Tuning an antibody Fv against a DUF924 family protein

Our starting design is an antibody Fv that sits across a patch of loops and helices on a DUF924 family protein from Burkholderiales. Every structure here is computed, and every verdict comes from a prediction about the interface, with no affinity measured.

The target: MTRTEIEGALGSDVLDYWFADVDDSTQLGPQHPAFLRWNAKQPEVDSYIRERYSGLYGELQQLLQDGWQPGAVRDRLGAILVLDQFPRHMFRGLPKMYATDELARVLTLGTLETSVHRELPLAYAMFLYTPLMHSERVEDQQQMLALFGELRDAAKVKSPHNLQFFEMSYGYARRHLEIVERFGRFPHRNAVLGRTTTESEAVFLTEPNSSF

The starting design: VH: DVQLQESGPSLVKPSQTLSLTCSVTGDSIGINFWSWIRKFPGNRLEYMGYVLNDRFIFYNPSLKSRISITRDTSKNQYYLDLNSVTTEDTATYYCANNGLKYWGQGTLVTVSA VL: DIVLTQSPATLSVTPGNSVSLSCRASQSVDKYLHWYQQKSHESPRLLIKYAKTLESGIPSRFSGSGSGTDFTLSINSVETEDFGMYFCQQAYAFNFTFGGGTKLEIK

In silico complex, binder last:
């Protein structure tokens, strides 16, 4: 694909698939197709993403390694989805599902410096922030939780019918921070990543809600 | 073919905790929706709460301070705990999954001194 | 909470005739309205999902219509096995609610 074709795919095709027609007026209930796509681990979503976006994933990695970066906020979000969300579908259960998390994190941090993310619909901004929720750095987790708090507060005004969704998302984000504060990492990743589990982590992994 | 089976006591005394188990075969409880619903005498249905794979737990606000739903993926079971029961909690309790397509047989729990 | 009001509370019908059951929501639930049948001593059975979609294995004499606040379950040529309770349920909001039910009984 040409650079122009990759930018077009990131800023429109990727976002059109992931968000469809979701905006701040959309009720994000538990059976909404977008909510299910994001949260419900559907095998058909994994297959679709693998078949449609594996090529873009490889080409995006190469362009970023060669020094290219997306400019527009929509293109940046598309790249973040391809690097952060889509590998969790394409490579579920494999170490490769985490391999581009750092690239996505860097794009998120760079985008936050410009504040253009505040123009996005709240659900879009949530996915812009998600690479920080996946980080094993406590500082990133703390920043992430503050950003998810801002989403919840913004929902009270811009999207009040979705306050429950953003409150639940905040609780989910806080669970991530609590684990990284306690262990400095996500113990549930240890087996997939070939990391030795400590005794305290082994006890924790027997508890409810010890993984994501 | 997915099958769900409720198990637990049929009689619970007021002020105790009602604890039920849903045993699942034919699907993994680590994915999809897993719900508790109850039917009162007089045919009124109440959605008690659910877990959404490993991400979210929702509780009916009317039960929020009394209800807990947990799971054990190694046993492929999920659980209902309802604290401080009264005779008003007498109902048939169902577990169900996947948009309420698959339901257990139901278990009648009577709350009586 | 989103309140679902089902009417009538009881509907008496001679087998072979057609009926319509109503469910009215206190606010729009879009298409996120489902219909269940429950016969005596049985678990509820999903009939119609997303207002109009017939669940796999349900006879074609069942159909659903409506969107927003007003929904209808139709049974064309009622059979003796159709008698029992019918419930609507919304899944628009996270706090799922059921209607009070309609009892379908032999006339």
């Amino acid at each position: 694909m040409t650079r122009t074709e990759i930018e077009g795919a990131l800023g429109s095709d990727v976002l059109d698939y992931w968000f469809a027609d979701v905006d701040d007026s959309t009720q994000l209930g538990p059976q909404h197709p977008a909510f299910l796509r994001w949260n419900a681990k559907q095998p058909e979503v994994d297959s679709y993403i693998r078949e449609r976006y594996s090529g873009l994933y490889g080409e995006l990695q190469q362009l970023l390694q060669d020094g290219w970066q997306p400019g527009a906020v929509r293109d940046r979000l598309g790249a973040i989805l391809v690097l952060d969300q889509f590998p969790r579908h394409m490579f579920r259960g494999l170490p490769k599902m985490y391999a581009t998390d750092e690239l996505a994190r860097v794009l998120t941090l760079g985008t936050l410096e410009t504040s253009v993310h505040r123009e996005l619909p709240l659900a879009y901004a949530m996915f812009l922030y998600t690479p920080l929720m996946h980080s094993e750095r406590v500082e990133d987790q703390q920043q992430m939780l503050a950003l998810f708090g801002e989403l919840r507060d913004a929902a009270k005004v811009k999207s009040p019918h979705n306050l429950q969704f953003f409150e639940m998302s905040y609780g989910y984000a806080r669970r991530h921070l609590e684990i990284v504060e306690r262990f400095g990492r996500f113990p549930h990743r240890n087996a997939v990543l070939g990391r030795t589990t400590t005794e305290s982590e082994a006890v924790f992994l027997t508890e409810p809600n010890s993984s994501f | 073919d997915v099958q769900l089976q409720e198990s637990g006591p049929s009689l619970v005394k007021p002020s105790q905790t009602l604890s039920l188990t849903c045993s699942v075969t034919g699907d993994s409880i680590g994915i999809n929706f897993w719900s508790w619903i109850r039917k009162f005498p007089g045919n009124r249905l109440e959605y008690m709460g659910y877990v959404l794979n490993d991400r979210f737990i929702f509780y009916n606000p009317s039960l929020k301070s009394r209800i807990s739903i947990t799971r054990d993926t190694s046993k492929n079971q999920y659980y209902l705990d309802l604290n401080s029961v009264t005779t008003e909690d007498t109902a048939t309790y169902y577990c169900a999954n996947n948009g309420l397509k698959y339901w257990g047989q139901g278990t009648l729990v009577t709350v009586s001194a | 909470d989103i309140v679902l009001t089902q009417s009538p509370a009881t509907l008496s019908v001679t087998p072979g005739n057609s009926v319509s059951l109503s469910c009215r929501a206190s606010q729009s639930v879009d298409k996120y309205l489902h219909w269940y049948q429950q016969k005596s001593h049985e678990s509820p059975r999903l009939l119609i999902k997303y207002a109009k979609t017939l669940e796999s294995g349900i006879p074609s004499r069942f159909s659903g219509s409506g969107s927003g606040t007003d929904f209808t379950l139709s049974i064309n040529s009622v059979e003796t096995e159709d008698f029992g309770m019918y419930f609507c349920q919304q899944a628009y909001a996270f706090n799922f609610t059921f209607g009070g039910g309609t009892k379908l009984e032999i006339k």

Numbering is sequential along each chain. Binder residues carry VH or VL, and the rest belong to the target.

VL covers the target loop from Gln27 to His32, with VL Phe94 reaching between Pro30, Phe35 and the helix bearing Phe165. Next door, VH Phe33 lies against Pro30 and Leu36, and VH Phe56 against Phe35, Asn39, Met168 and Tyr172. VH Arg55 supplies hydrogen bonds, and VH Asp54 forms a salt bridge with Lys41. Each step makes substitutions in the best design so far, which I call the parent sequence.

1. The way I see it, VH Phe58Ile with VL Tyr32Thr/Ala91Thr/Tyr92Met is a non-event for predicted binding. VL Thr91 and VL Met92 keep their predecessors' partners, Gln31 and Gln27. VL Thr32 gives up most of the tyrosine's contact with Gln31 and His32, while VH Ile58 picks up Met168. Gains and losses may cancel, and the parent sequence stays.

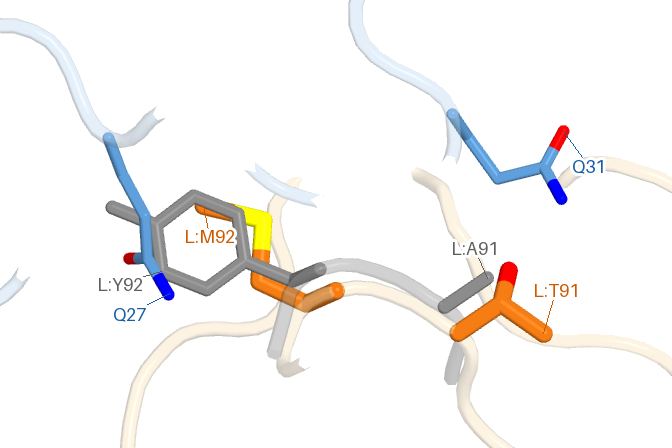
VL Tyr92Met and VL Ala91Thr beside Gln27 and Gln31, with old side chains gray, new ones orange and target residues blue. These views use one predicted model apiece and draw its polar contacts as dashes; only those that persist from model to model count as bonds in the text.

2. The predicted affinity of the VH Leu52Val/Arg55Gln plus VL Tyr32Asp/Tyr50Ile variant, set against the parent sequence, comes out far behind. VH Arg55 hydrogen-bonds to Trp38's backbone, Asn39 and Arg175, whereas the shorter glutamine only grazes the surface. VL Asp32 lets go of Gln31 and His32, VL Ile50 loses a faint contact with Gln31, and VH Val52 still meets Phe35. With losses on both chains, I cannot blame one substitution, and none is kept.

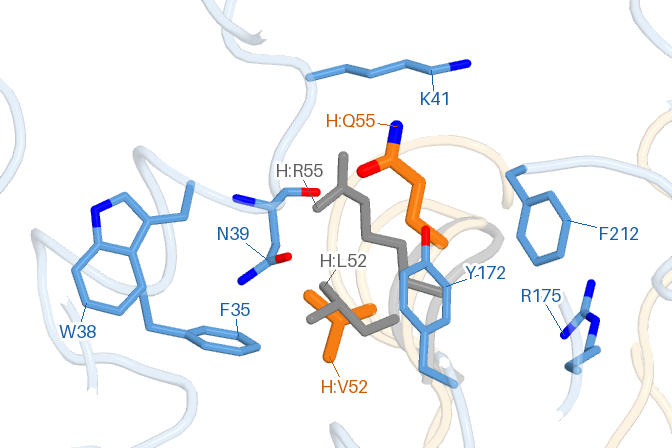
VH Arg55Gln and VH Leu52Val near target Phe35, Trp38, Asn39, Tyr172 and Arg175.

3. The change is VL Ala93Arg/Phe96Pro, and the modelled hold on the target is much looser. In the parent sequence, VL Phe96 rests against Pro30, and VL Ala93 skims Gln27 and Pro30. The variant cannot be placed reliably, so we have no new contacts to read. Proline may distort the loop while removing an aromatic face, or arginine may be too bulky. We drop both.

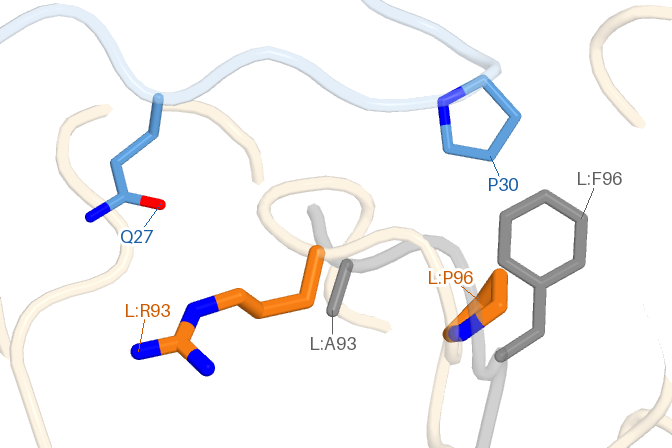
The sites of VL Ala93Arg/Phe96Pro, with target Gln27 and Pro30.

4. Judged against the parent sequence, the VL Phe94Leu variant's predicted hold is far looser. Leucine still reaches Pro30, Phe35, Gln164 and Phe165, but misses Leu28, Gly29 and Met168. Since this substitution comes alone, I infer that being hydrophobic is not enough here: the broad, flat ring seems to span the site better. Phenylalanine stays.

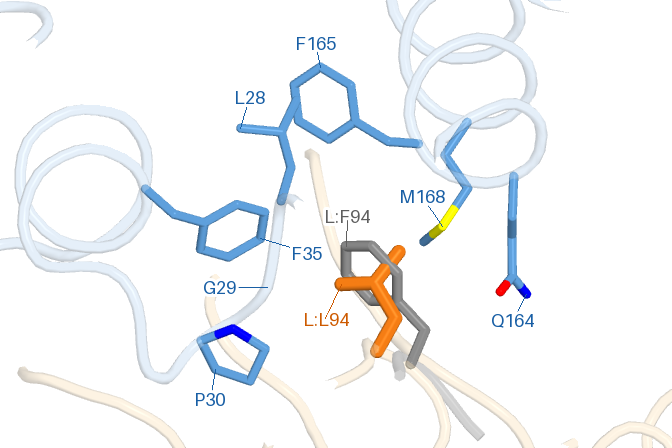
VL Phe94Leu among target Leu28, Gly29, Pro30, Phe35, Gln164, Phe165 and Met168.

5. As I read it, VH Tyr50Ser/Ile57Lys with VL Tyr32Arg/Tyr50Ser is a loss for predicted binding. VL Arg32 keeps His32 and hydrogen-bonds to Gln27's backbone, but the serines lose their tyrosines' light contacts with Pro30 and Gln31, and VH Lys57 only brushes Met168. The binder also shifts, and VH loses hydrogen bonds to the backbones of Trp38 and Asn39. Perhaps the rings together help seat the Fv. The parent sequence stands.

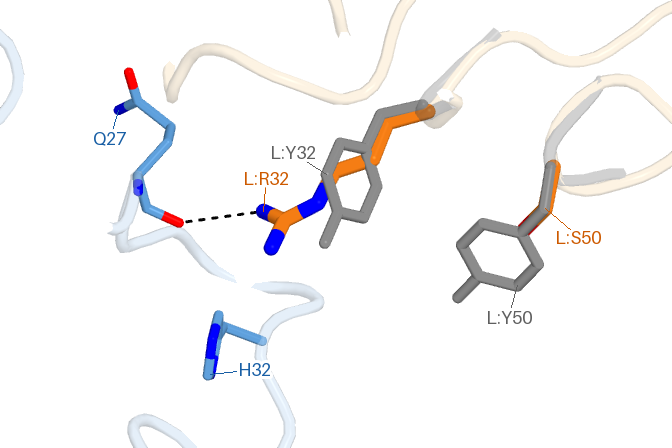
VL Tyr32Arg/Tyr50Ser with target Gln27 and His32, the old binder laid onto the new pose.

6. For VH Asn32Gln/Asn53Gly, computed affinity comes out ahead of the parent sequence. VH Asn32 hardly reaches Ala40, while the longer glutamine settles against it and hydrogen-bonds to Lys41's backbone. VH Gly53 surrenders a hydrogen bond to Asn39's backbone, though it may let its loop turn more easily. Either could be responsible, and both enter the new parent sequence.

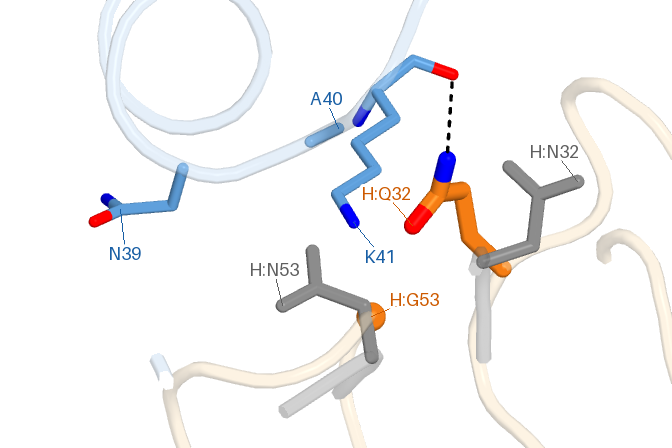
VH Asn32Gln/Asn53Gly alongside target Asn39, Ala40 and Lys41.

7. The change is VH Gln32Asp/Leu52Val/Asp54Pro/Arg55Lys, and the predicted hold is tighter. VH Asp32 lies against Ala40 and Lys41, with a backbone-to-backbone hydrogen bond to Ala40 replacing the bond to Lys41. VH Val52 adds Asn39 and Ala40 to its Phe35 contact. VH Pro54 forfeits the Lys41 salt bridge but nestles against Tyr172 and Phe212, its backbone taking over the bond to Arg175. VH Lys55 stays on Tyr172 and hydrogen-bonds to Ser169. Proline rings often suit aromatic neighbours, but the credit belongs to the whole set, which we carry forward.

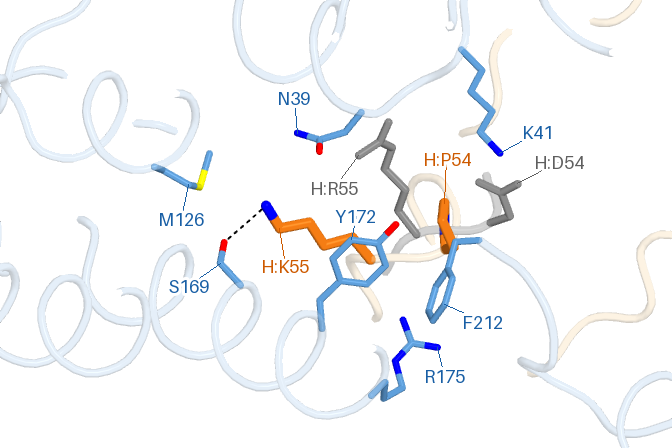
VH Arg55Lys and VH Asp54Pro with target residues including Lys41, Ser169, Tyr172, Arg175 and Phe212.

8. Compared with the parent sequence, VH Gly30Asn is expected to hold the target far more loosely. Glycine makes no lasting contact, and asparagine merely grazes Lys41. Farther off, VH Pro54 loses Tyr172, and VH Lys55 trades its Ser169 bond for one to Trp38's backbone. The local contacts do not explain so large a drop; glycine may allow a backbone shape that the neighbouring loop depends on. We keep it.

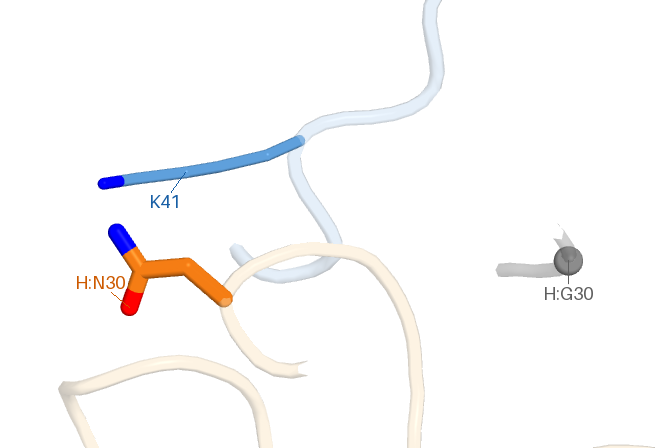
VH Gly30Asn near target Lys41, the old binder laid onto the new pose.

9. To my eye, VH Tyr50Asn with VL Tyr92Gln leaves predicted binding about where it is. VH Asn50 loses the tyrosine's contact with Pro30. VL Gln92 remains against Gln27, hydrogen-bonding through its side chain where the tyrosine uses its backbone. Neither ring looks essential in this combination, but the parent sequence is retained.

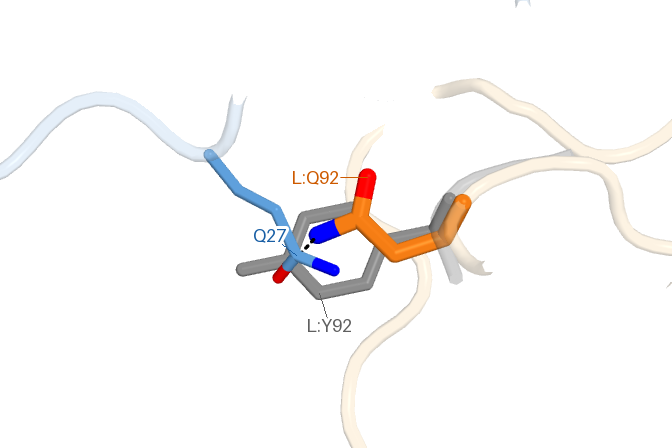
VL Tyr92Gln beside target Gln27.

10. The modelled affinity of VH Pro54Tyr, set against the parent sequence, comes out behind. Tyrosine keeps Phe212 but loses Tyr172 and the backbone bond to Arg175, and neighbouring VH Lys55 leaves Ser169. This suggests that proline's compact, constrained shape matters more than a large ring, so proline remains.

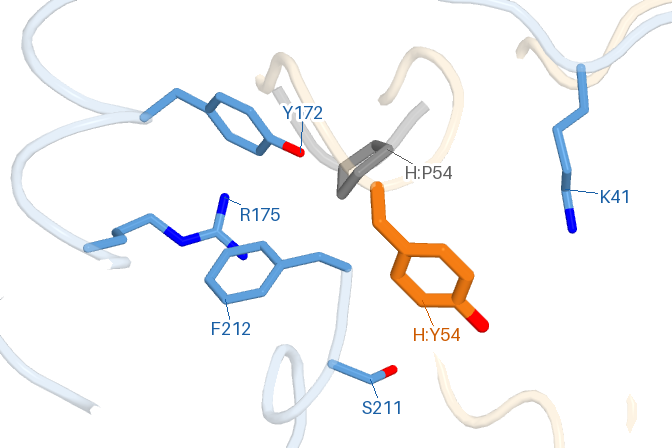
VH Pro54Tyr with target Lys41, Tyr172, Arg175, Ser211 and Phe212.

11. The change is VH Asp32Glu/Pro54Ala/Lys55Pro with VL Tyr32Ile, and the computed hold is much looser. VH Glu32 keeps the Ala40 backbone bond and forms a salt bridge with Lys41, and VL Ile32 still covers Gln31 and His32. However, VH Ala54 loses Tyr172, Phe212 and Arg175, only skimming Ser211, while VH Pro55 keeps Tyr172 but loses Ser169. I suspect those last two substitutions, though neither is tested alone. Nothing carries forward.

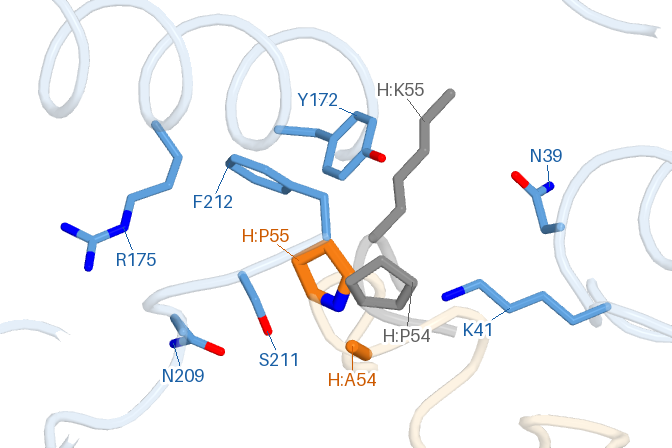
VH Lys55Pro and VH Pro54Ala with target residues including Tyr172, Arg175, Ser211 and Phe212.

12. Judged against the parent sequence, VL Phe94Ile has a far looser predicted hold. Isoleucine retains Gln164 and Phe165 but loses Pro30 and Phe35, so it engages just one wall of the site. As with leucine, a smaller branched side chain apparently cannot bridge what the ring does. Phenylalanine stays again.

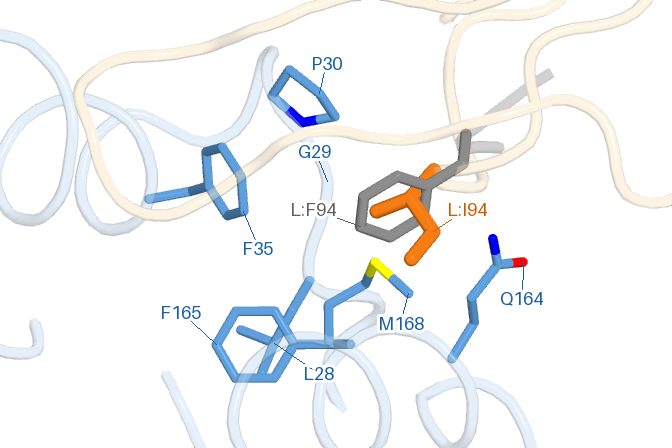
VL Phe94Ile with target residues including Pro30, Phe35, Gln164 and Phe165.

13. The way I see it, VL Tyr32Asn is a loss for modelled binding. The tyrosine covers Gln31 and His32, whereas asparagine has no persistent partner, and a hydrogen bond from VL Tyr50 to Gln31 also goes. Lost coverage is a plausible cause, although threonine sheds much of it in step 1 with no net penalty, possibly offset by its companion substitutions. We keep tyrosine.

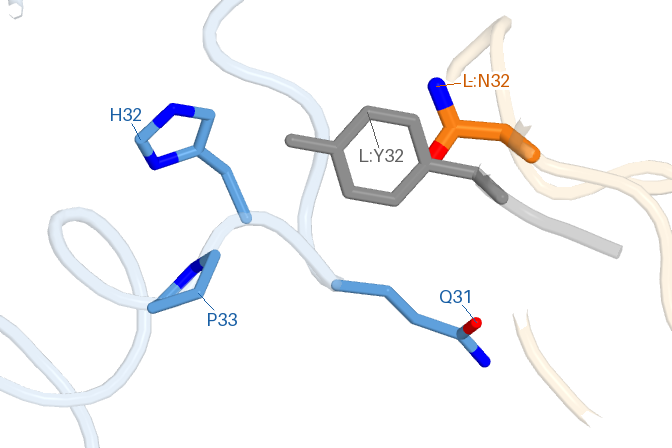
VL Tyr32Asn beside target Gln31, His32 and Pro33.

14. The predicted affinity of VL Ala93Val comes out ahead of the parent sequence. Valine, like alanine, only skims Gln27 and Pro30, and VL Tyr92 loses its backbone hydrogen bond to Gln27, so the contacts do not explain the gain. A branched side chain might steady the loop beside VL Phe94, but that is a guess. Valine is kept.

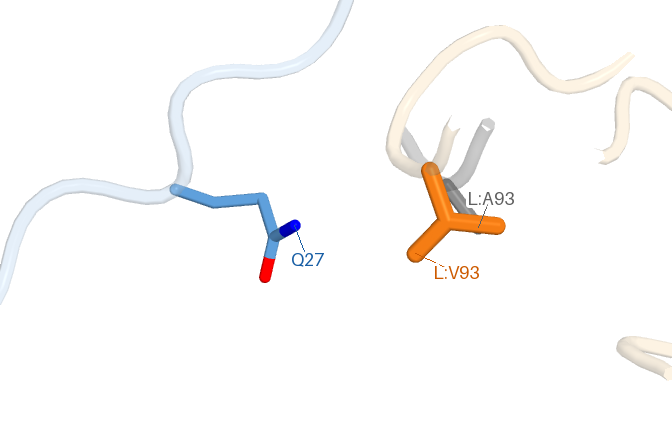
VL Ala93Val near target Gln27.

The best design overall therefore carries VH Asn32Asp/Leu52Val/Asn53Gly/Asp54Pro/Arg55Lys and VL Ala93Val. Its predicted binding is far better than the starting design's, and its interface is modelled with confidence.

The final design: VH: DVQLQESGPSLVKPSQTLSLTCSVTGDSIGIDFWSWIRKFPGNRLEYMGYVVGPKFIFYNPSLKSRISITRDTSKNQYYLDLNSVTTEDTATYYCANNGLKYWGQGTLVTVSA VL: DIVLTQSPATLSVTPGNSVSLSCRASQSVDKYLHWYQQKSHESPRLLIKYAKTLESGIPSRFSGSGSGTDFTLSINSVETEDFGMYFCQQAYVFNFTFGGGTKLEIK

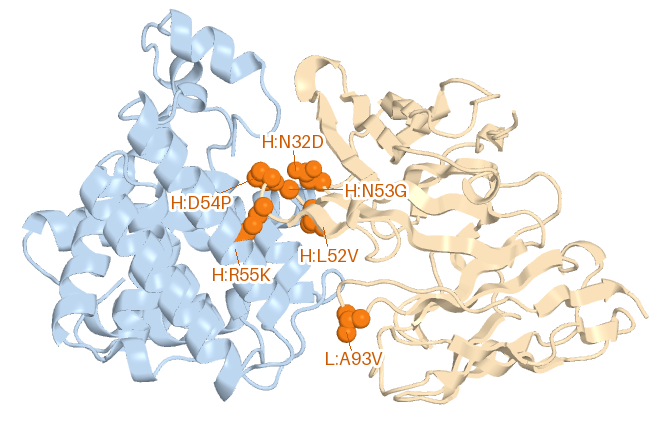
The whole final complex, with the target pale blue, the binder pale orange and side chains that differ from the start as orange spheres.

So what does this target want? The predictions most clearly favor phenylalanine at VL 94, spanning Pro30, Phe35 and the Phe165 helix. VH Phe33, VH Phe56 and VL Phe96 extend that aromatic contact, though none is tested alone, and VL Tyr32 covers Gln31 and His32. They also favor VH Pro54 against Tyr172 and Phe212, in a set with flexible VH Gly53, compact VH Val52, VH Lys55 reaching Ser169, and VH Asp32, which in the final model bonds to Ala40's backbone and pairs with Lys41's charge.

They argue against leucine or isoleucine at VL 94, asparagine at VL 32, tyrosine at VH 54, and stripping several tyrosines at once. Finally, they favor glycine at VH 30 and valine at VL 93, so positions that scarcely meet the target deserve attention too.